The target is a bacterial cold shock domain-containing protein, or possibly one domain of it: MQNSRKTGAVKFFNATKGYGFIIDDDTKNDVFVHVSDLSDPRMKNTLRSGDFVTFEIKDGKKGIKAVNVKNH

The starting design is a minibinder of 91 residues: MSSAEERLFNKLLANGILEDLADDIIMVVRVVASGENFGENTKEEVKRMVKSLVNYHSDEYENPEAVEELLEELEDLIVEVAIELAEELEQ

In silico complex, binder last:
């Protein structure tokens, strides 16, 4: 399977700055997330610490980040 | 901003950290200080978040690796400010 969909919990999301961190359930590492990588832009103002999300890891030149972030 | 946060912020600026990254480091302090797991893995938590923020801001700096090294040197100060803030929140 090519789909590496992961689960995690929101550590925090700063709506003003447009980014936050997710705790990856598998690794327990903090994973950076930018607002442009939220699957629904309305999440910018509704994400709270502790919210359960699913996401994918993108490993790029600027390091690792979460993409396609969804509630649940 | 507390006096400890102001001292950290000003020290970051004095060392060539731009205001937006310096603001983000203060945010790390606040998030870490209010966390349920404060104390046990605080230094590692700070290190991971700071590294991610340097990567996020990397296009703003000619030498992002030097920025990361500087913030590693200041890591104990960042953690000390988080401890002071956490003690203030407990009252």
């Amino acid at each position: 399977m090519q789909n590496s969909r992961k689960t995690g919990a929101v550590k925090f999301f700063n709506a003003t700055k447009g980014y936050g961190f997710i705790i990856d359930d598998d690794t327990k590492n903090d994973v950076f997330v930018h607002v442009s990588d939220l699957s629904d832009p309305r999440m910018k103002n509704t994400l709270r610490s502790g919210d359960f999300v699913t996401f994918e890891i993108k490993d790029g030149k600027k390091g690792i980040k979460a993409v396609n972030v969804k509630n649940h | 901003m507390s006096s400890a946060e102001e001292r950290l912020f000003n020290k970051l600026l004095a060392n060539g950290i731009l205001e937006d990254l310096a603001d983000d480091i203060i945010m790390v302090v606040r998030v870490v200080a209010s966390g349920e797991n404060f104390g046990e893995n605080t230094k590692e938590e700070v290190k991971r978040m700071v590294k991610s923020l340097v990567n996020y801001h990397s296009d703003e700096y000619e030498n992002p690796e030097a920025v990361e090294e500087l913030l590693e040197e200041l890591e104990d100060l960042i953690v000390e400010v988080a401890i002071e803030l956490a003690e203030e929140l407990e009252q």

The site lies mostly on the target's strands, where Phe12, Tyr19, Phe21, Phe32 and His34 form an aromatic patch. Around it are the target's polar Lys11, Asn14, Asn29 and Asp30, with Lys17, Lys61, Lys62 and Gly63 in loops. The binder meets this surface with its second and third helices.

Every structure here, and every gain or loss in binding, is a computed prediction that no measurement has confirmed. Each mutant is made from, and compared with, the parent sequence, meaning the best design so far.

## Mutant 1: positions 45, 48 and 55

On the binder's third helix, Glu45 forms a salt bridge with target Lys11, while Arg48 and Asn55 hydrogen-bond to the target's Asn29 and Lys62 backbone, respectively. What happens with E45L, R48E and N55S together?

Predicted binding is far weaker, and the parent sequence stays. No reliable pose emerges. Disturbing several polar links at once may be the cause, but no single edit can be blamed.

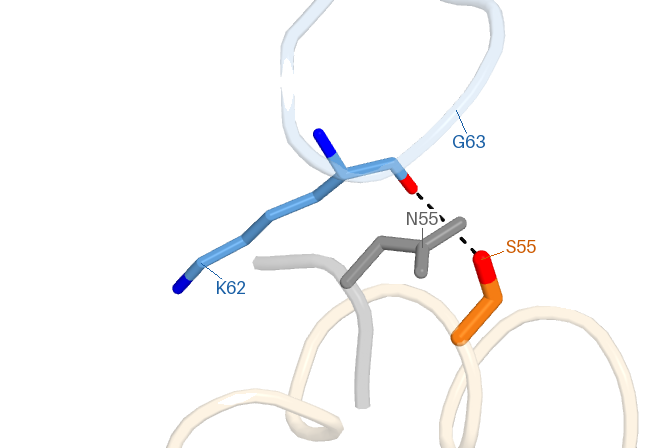
N55S beside target Lys62 and Gly63, with the old side chain gray, the new one orange and the target's residues blue. Throughout, dashed lines are the polar contacts of just the one model drawn; the discussion ignores those that don't recur across predictions.

## Mutant 2: position 24

Asp24, on the binder's second helix, forms a salt bridge with target Lys17 and both touches and hydrogen-bonds to target Tyr19. What does D24S do?

The mutant scores about level with the parent sequence and is not kept. Serine retains only the hydrogen bond to target Tyr19, which suggests that the salt bridge from this position adds little.

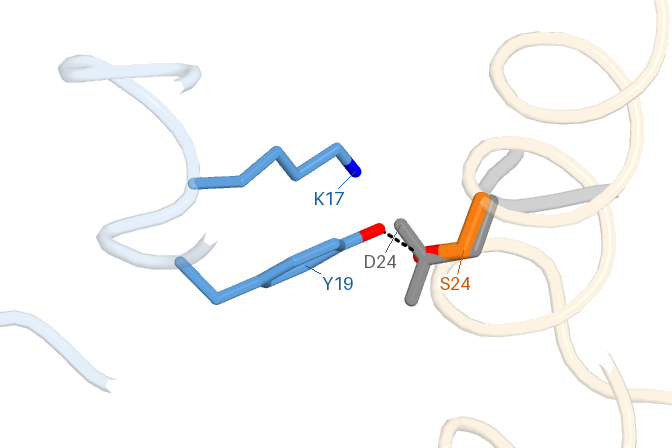
D24S with target Lys17 and Tyr19.

## Mutant 3: position 53

The binder's Leu53, on the third helix, rests against target Tyr19 and Phe21. How does L53F, which brings a ring of its own, fare there?

It is predicted to destabilize the complex, so leucine stays. The binder cannot be placed with confidence. Aromatic rings often pack well together, but this space may not suit a larger, more rigid side chain.

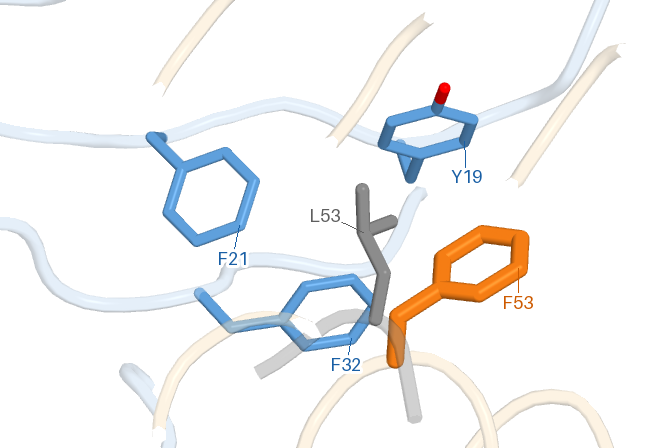
L53F among target Tyr19, Phe21 and Phe32.

## Mutant 4: positions 48, 58 and 59

Binder Arg48 hydrogen-bonds to target Asn29. Farther along the third helix, Ser58 grazes target Lys62 and Asp59 forms a salt bridge with it. What follows from R48M, S58G and D59E?

This mutant scores below the parent sequence and is dropped. Methionine touches target Asn29 without the hydrogen bond, the new glycine and glutamate make no lasting contact, and binder Leu53 leaves target Phe21. The lost polar links could explain the result, as could glycine's tendency to loosen a helix.

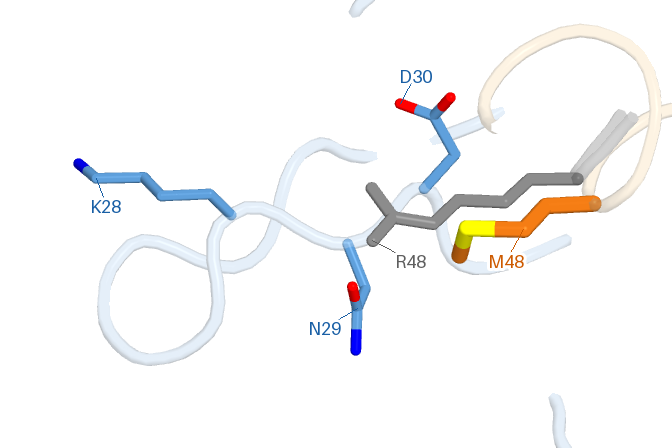
R48M near target Lys28, Asn29 and Asp30.

## Mutant 5: position 53

Consider again binder Leu53, lying against target Tyr19 and Phe21. What if L53V makes the side chain smaller?

The edit is predicted to diminish binding and is discarded, with no dependable pose to inspect. Valine has less reach and suits helices less well. Since phenylalanine also loses ground, the position probably depends on shape as well as hydrophobicity.

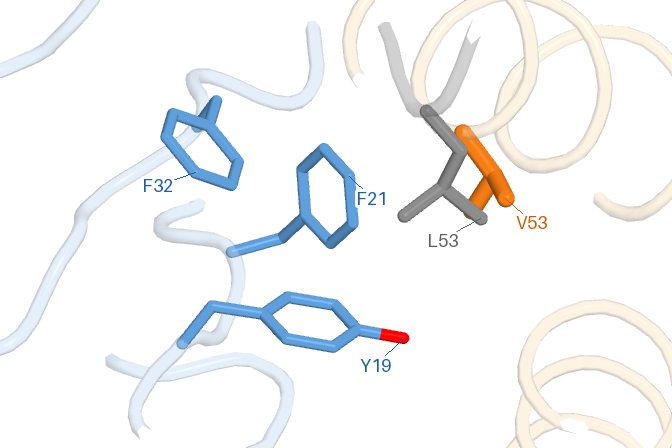
L53V with target Tyr19, Phe21 and Phe32.

## Mutant 6: positions 23, 52 and 56

Binder Asp23, on the second helix, pairs with target Lys17. On the third, binder Ser52 touches target Phe21 and Phe32, while binder Tyr56 lies against target Tyr19, Phe32 and His34, hydrogen-bonding to the histidine. Where do D23N, S52P and Y56R lead?

They are predicted to destabilize the complex greatly, and none is kept. The binding arrangement is uncertain. Proline may distort the helix, and arginine puts a charge where a ring met other rings, though the effects cannot be separated.

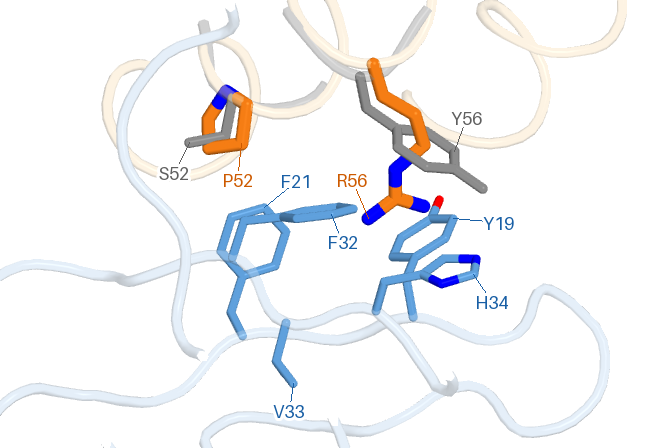
Y56R and S52P laid onto the parent sequence's pose, with target Tyr19, Phe21, Phe32, Val33 and His34.

## Mutant 7: position 68

Glu68 sits on the binder's fourth helix and has no persistent contact with the target. Does removing its charge with E68A matter?

Predicted binding is essentially unchanged, and the parent sequence stays. Alanine does not engage the target either, so the position seems to lie outside the interface.

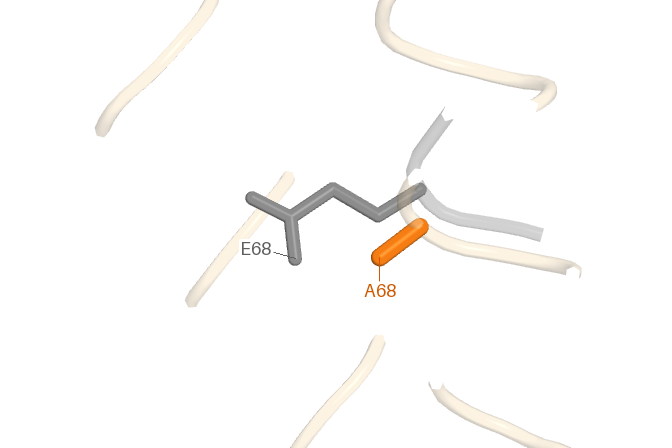
E68A, with no target residue near enough to draw.

## Mutant 8: positions 24, 49 and 58

Binder Asp24 engages target Lys17 and Tyr19. On the third helix, binder Met49 lies against target Phe21 and Asp30, and binder Ser58 just brushes target Lys62. What do D24E, M49Y and S58E bring?

The mutant scores far below the parent sequence and is set aside. No trustworthy pose is available. A stiff tyrosine may fit poorly where flexible methionine lay, but either new glutamate could also contribute.

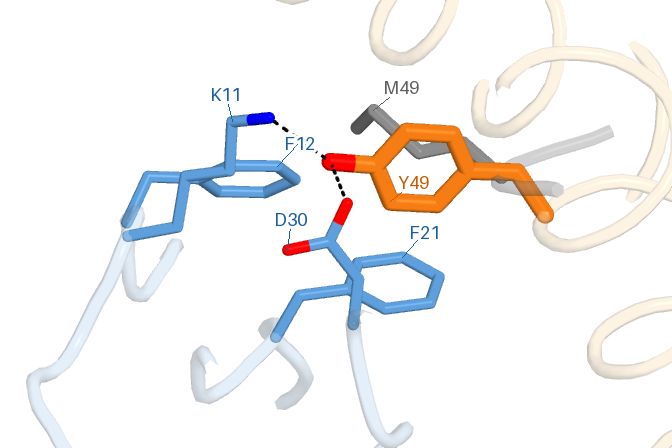
M49Y beside target Lys11, Phe12, Phe21 and Asp30.

## Mutant 9: positions 20, 52 and 55

Binder Asp20, on the second helix, only skims target Lys17. Binder Ser52 meets target Phe21 and Phe32, and binder Asn55 hydrogen-bonds to the backbone of target Lys62. How does the more hydrophobic face made by D20N, S52F and N55L perform?

Its predicted binding is weaker, so the parent sequence stands. With the pose unresolved, we can only infer that phenylalanine crowds the target's rings, or that leucine's inability to make the hydrogen bond matters.

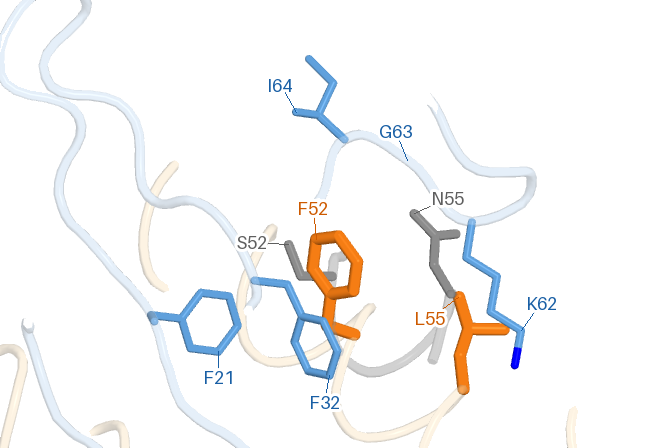
S52F and N55L with target Phe21, Phe32, Lys62, Gly63 and Ile64.

## Mutant 10: positions 45, 49 and 56

Binder Glu45 pairs with target Lys11, binder Met49 touches target Phe21 and Asp30, and binder Tyr56 meets target Tyr19, Phe32 and His34. What is the effect of E45K, M49R and Y56L?

Together they are predicted to diminish binding sharply, and the mutant is dropped. The binder finds no convincing placement. Added positive charge near target Lys11 and the loss of the tyrosine ring are plausible causes, but this verdict applies only to the combination.

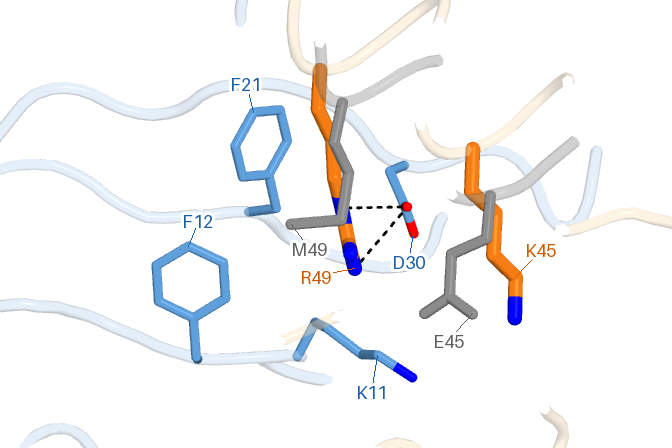
M49R and E45K near target Lys11, Phe12, Phe21 and Asp30.

## Mutant 11: position 24

Binder Asp24 still has its salt bridge to target Lys17 and its hydrogen bond to target Tyr19. What happens when D24Q puts a longer, neutral side chain there?

The edit is predicted to stabilize the complex, and D24Q enters the parent sequence. Glutamine gives up both polar links and lies against target Tyr19 and Phe32. Binder Asp23 now hydrogen-bonds to target Tyr19, and binder Arg48 pairs with target Asp30, although it also nears the like-charged target Lys11. The binder's Ser52, Leu53 and Asn55 each lose an interaction. The gain may come from glutamine's reach over the rings, or from this wider rearrangement.

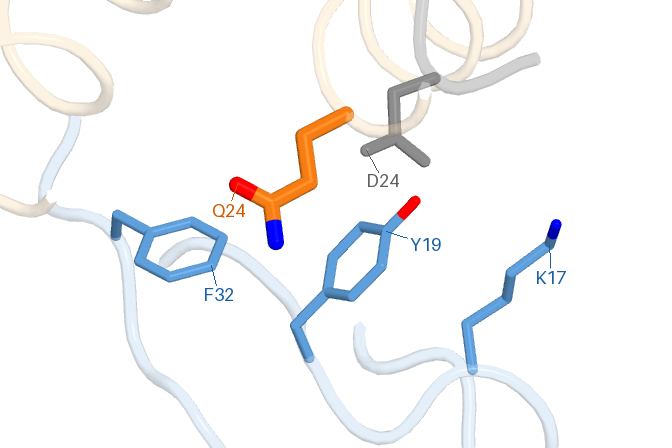
D24Q with target Lys17, Tyr19 and Phe32.

## Mutant 12: position 53

In the new parent sequence, binder Leu53 contacts target Phe21 and Phe32. How does L53M, similar in size but more flexible, compare?

Predicted binding is much weaker, and leucine remains. As with phenylalanine and valine, no reliable pose results. The aromatic patch seems to favor leucine's particular length and branching.

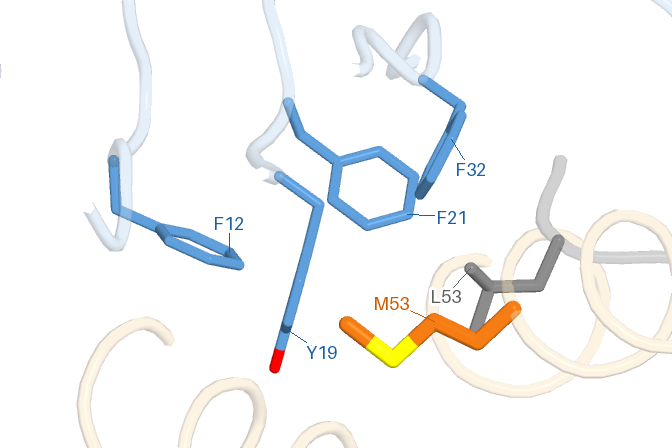
L53M among target Phe12, Tyr19, Phe21 and Phe32.

## Mutant 13: position 24

Binder Gln24 lies across target Tyr19 and Phe32. What does the shorter, branched side chain of Q24T do?

It scores far below the parent sequence, so glutamine stays. Threonine touches and hydrogen-bonds to target Tyr19 but misses target Phe32. The binder's Asp23 and Met27 lose interactions with target Tyr19, while new contacts appear, including a salt bridge from binder Asp20 to target Lys17. These mixed changes do not explain so large a drop; threonine's poorer fit to a helix may contribute.

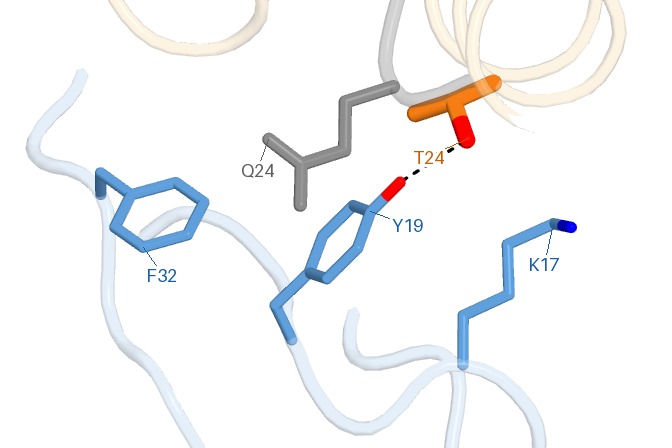
Q24T beside target Lys17, Tyr19 and Phe32.

## Mutant 14: position 59

Binder Asp59, late in the third helix, now leans on target Lys61. What comes of making it hydrophobic with D59V?

The edit is predicted to destabilize the complex severely and is rejected. The pose is too uncertain to read. An acid probably suits the neighboring target Lys61 and Lys62, whose charges valine cannot complement.

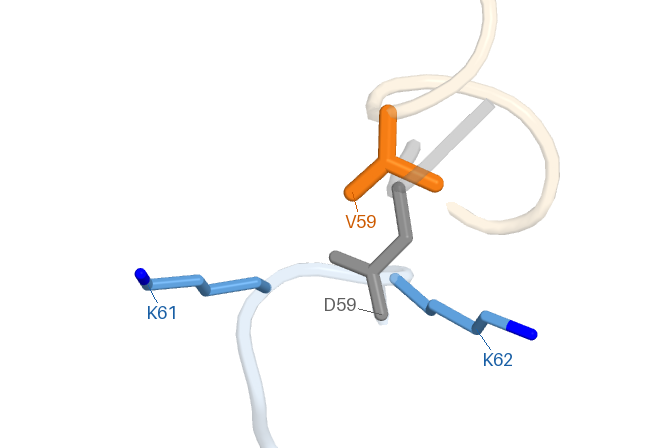
D59V near target Lys61 and Lys62.

## Mutant 15: positions 27, 52 and 65

Binder Met27, on the second helix, touches target Phe12, Lys17 and Tyr19. Binder Ser52 now hydrogen-bonds to the target backbone at Asp30 and Phe32, while binder Glu65, on the fourth helix, has no regular target partner. What about M27V, S52T and E65Q?

Binding is predicted to be far weaker, and none of the edits survives. No clear pose emerges. Valine and threonine both branch close to the backbone, which might strain the interface helices, but neither is tested alone.

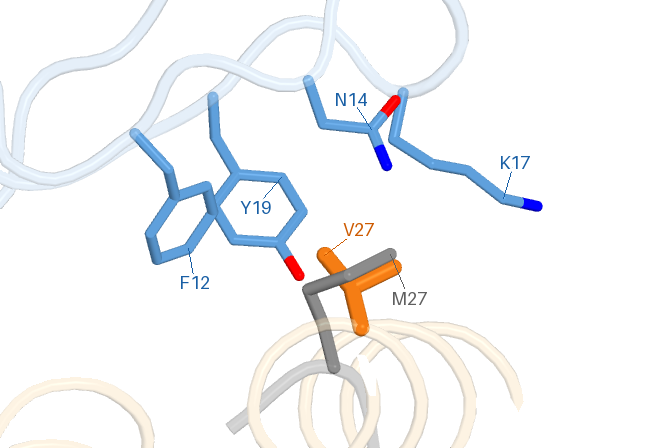
M27V with target Phe12, Asn14, Lys17 and Tyr19.

## Mutant 16: position 49

Binder Met49 nestles against target Lys11, Phe21 and Asp30. With both an acid and a base nearby, how does M49R fare by itself?

It is predicted to diminish binding greatly, so methionine stays. The binder cannot be positioned reliably. Arginine could in principle pair with target Asp30, but placing its charge against target Phe21 and near target Lys11 probably costs more.

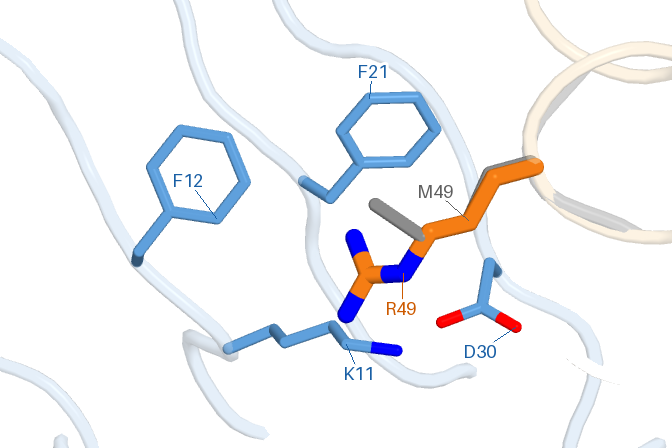
M49R laid onto the parent sequence's pose, with target Lys11, Phe12, Phe21 and Asp30.

## Mutant 17: position 27

Binder Met27 rests on target Phe12, Lys17 and Tyr19. What happens when M27E swaps this hydrophobic side chain for an acid?

The edit is predicted to boost binding, and M27E is carried forward. Glutamate touches target Phe12, Asn14 and Tyr19 and hydrogen-bonds to the latter two. The binder's Val31, Ser52 and Leu53 regain contact with the target's Lys11, Phe21 and Tyr19, respectively, and binder Arg48 moves clear of target Lys11. Binder Gln24 leaves target Phe32, and binder Asp23 loses its hydrogen bond. Glutamate likely suits this rim of the patch because its carbons preserve packing while its tip finds polar partners.

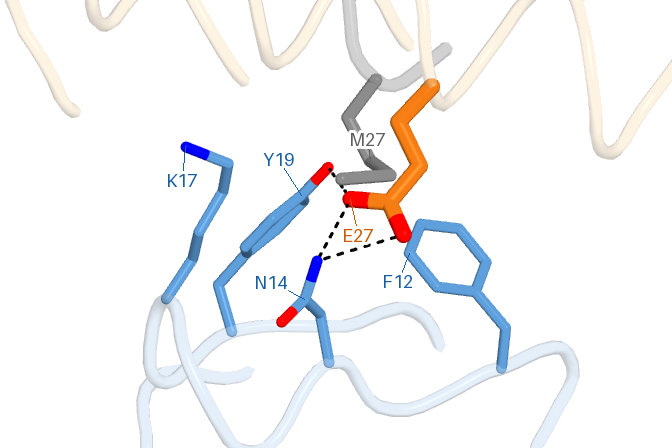
M27E beside target Phe12, Asn14, Lys17 and Tyr19.

## Mutant 18: positions 23, 45 and 55

Binder Asp23 pairs with target Lys17, and binder Asn55 touches target Lys62. Binder Glu45 pairs with target Lys11 but also lies near the like-charged target Asp30. What is the net effect of D23E, E45K and N55D?

Predicted binding is stronger, and all three join the parent sequence. Binder Glu23 keeps the salt bridge and adds packing against target Lys17. Binder Lys45 only grazes target Asp30, binder Asp55 meets target Gly63, and binder Tyr56 loses a backbone hydrogen bond to target Lys62. Closer packing or relief of repulsion may help, but no edit is isolated. E45K also appears in mutant 10, a reminder that a group's outcome need not describe each member.

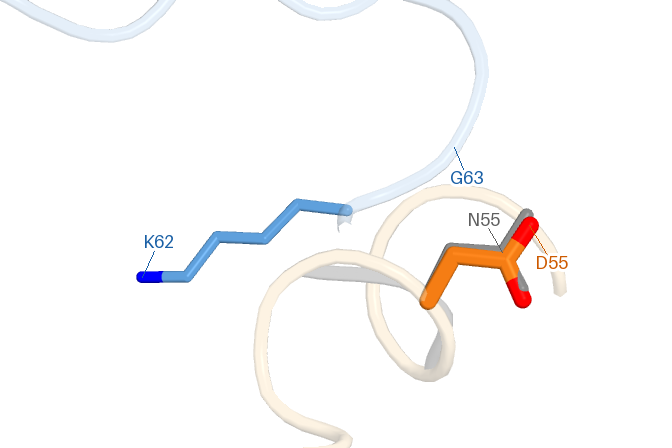
N55D with target Lys62 and Gly63.

## Mutant 19: position 69

Glu69, on the binder's fourth helix, makes no sustained contact with the target. Does reversing its charge with E69R change anything?

The mutant scores about the same as the parent sequence and is not adopted. Arginine finds no lasting partner either, presumably because this position, like its neighbor, is away from the site.

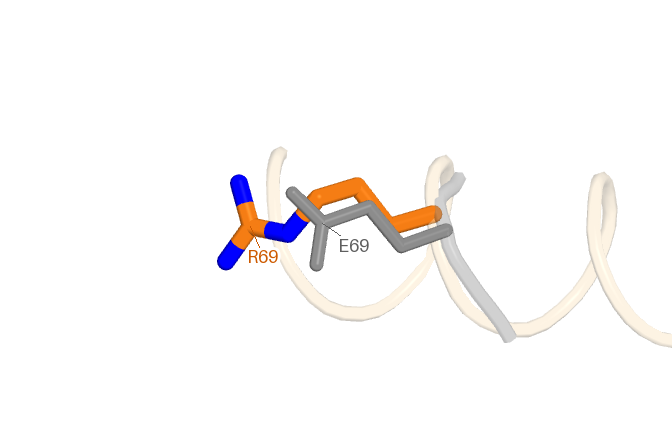
E69R, with no target residue close enough to show.

## What the predictions favor

The best design carries D23E, D24Q, M27E, E45K and N55D. It scores far above the starting design, and its interface is predicted with confidence.

Its sequence is: MSSAEERLFNKLLANGILEDLAEQIIEVVRVVASGENFGENTKEKVKRMVKSLVDYHSDEYENPEAVEELLEELEDLIVEVAIELAEELEQ

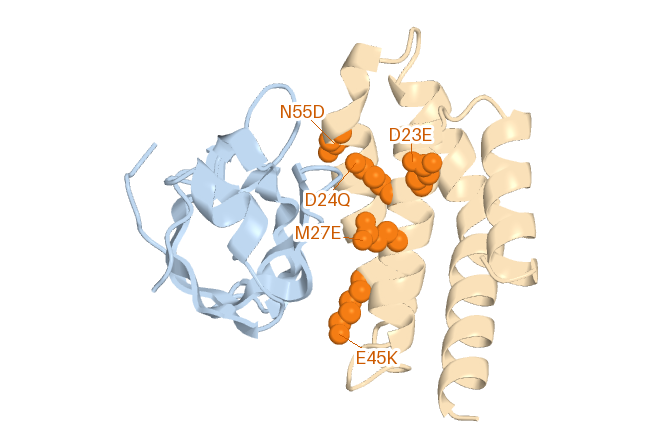
The whole final complex, with the target pale blue, the binder pale orange and side chains that differ from the start as orange spheres.

The predictions favor a closely fitted cover for the target's aromatic patch. On the binder's third helix, that means leucine at 53 against target Tyr19, Phe21 and Phe32, and an uncharged methionine at 49 over target Phe21. The binder's small Ser52, aromatic Tyr56 and hydrophobic Val31 complete the cover, although the first two are changed only in groups and the last is never varied.

At the rim, the predictions favor long polar side chains on the binder's second helix: glutamine at 24 against target Tyr19, and glutamate at 27 hydrogen-bonding to target Asn14 and Tyr19. Acids meet the loop lysines, with binder Asp20 and Glu23 at target Lys17 and binder Asp59 at target Lys62.

The edits tried at binder positions 68 and 69 make little predicted difference. The ones to avoid are phenylalanine, valine or methionine at 53, arginine at 49, threonine at 24 and valine at 59, along with, less certainly, proline or added bulk at 52.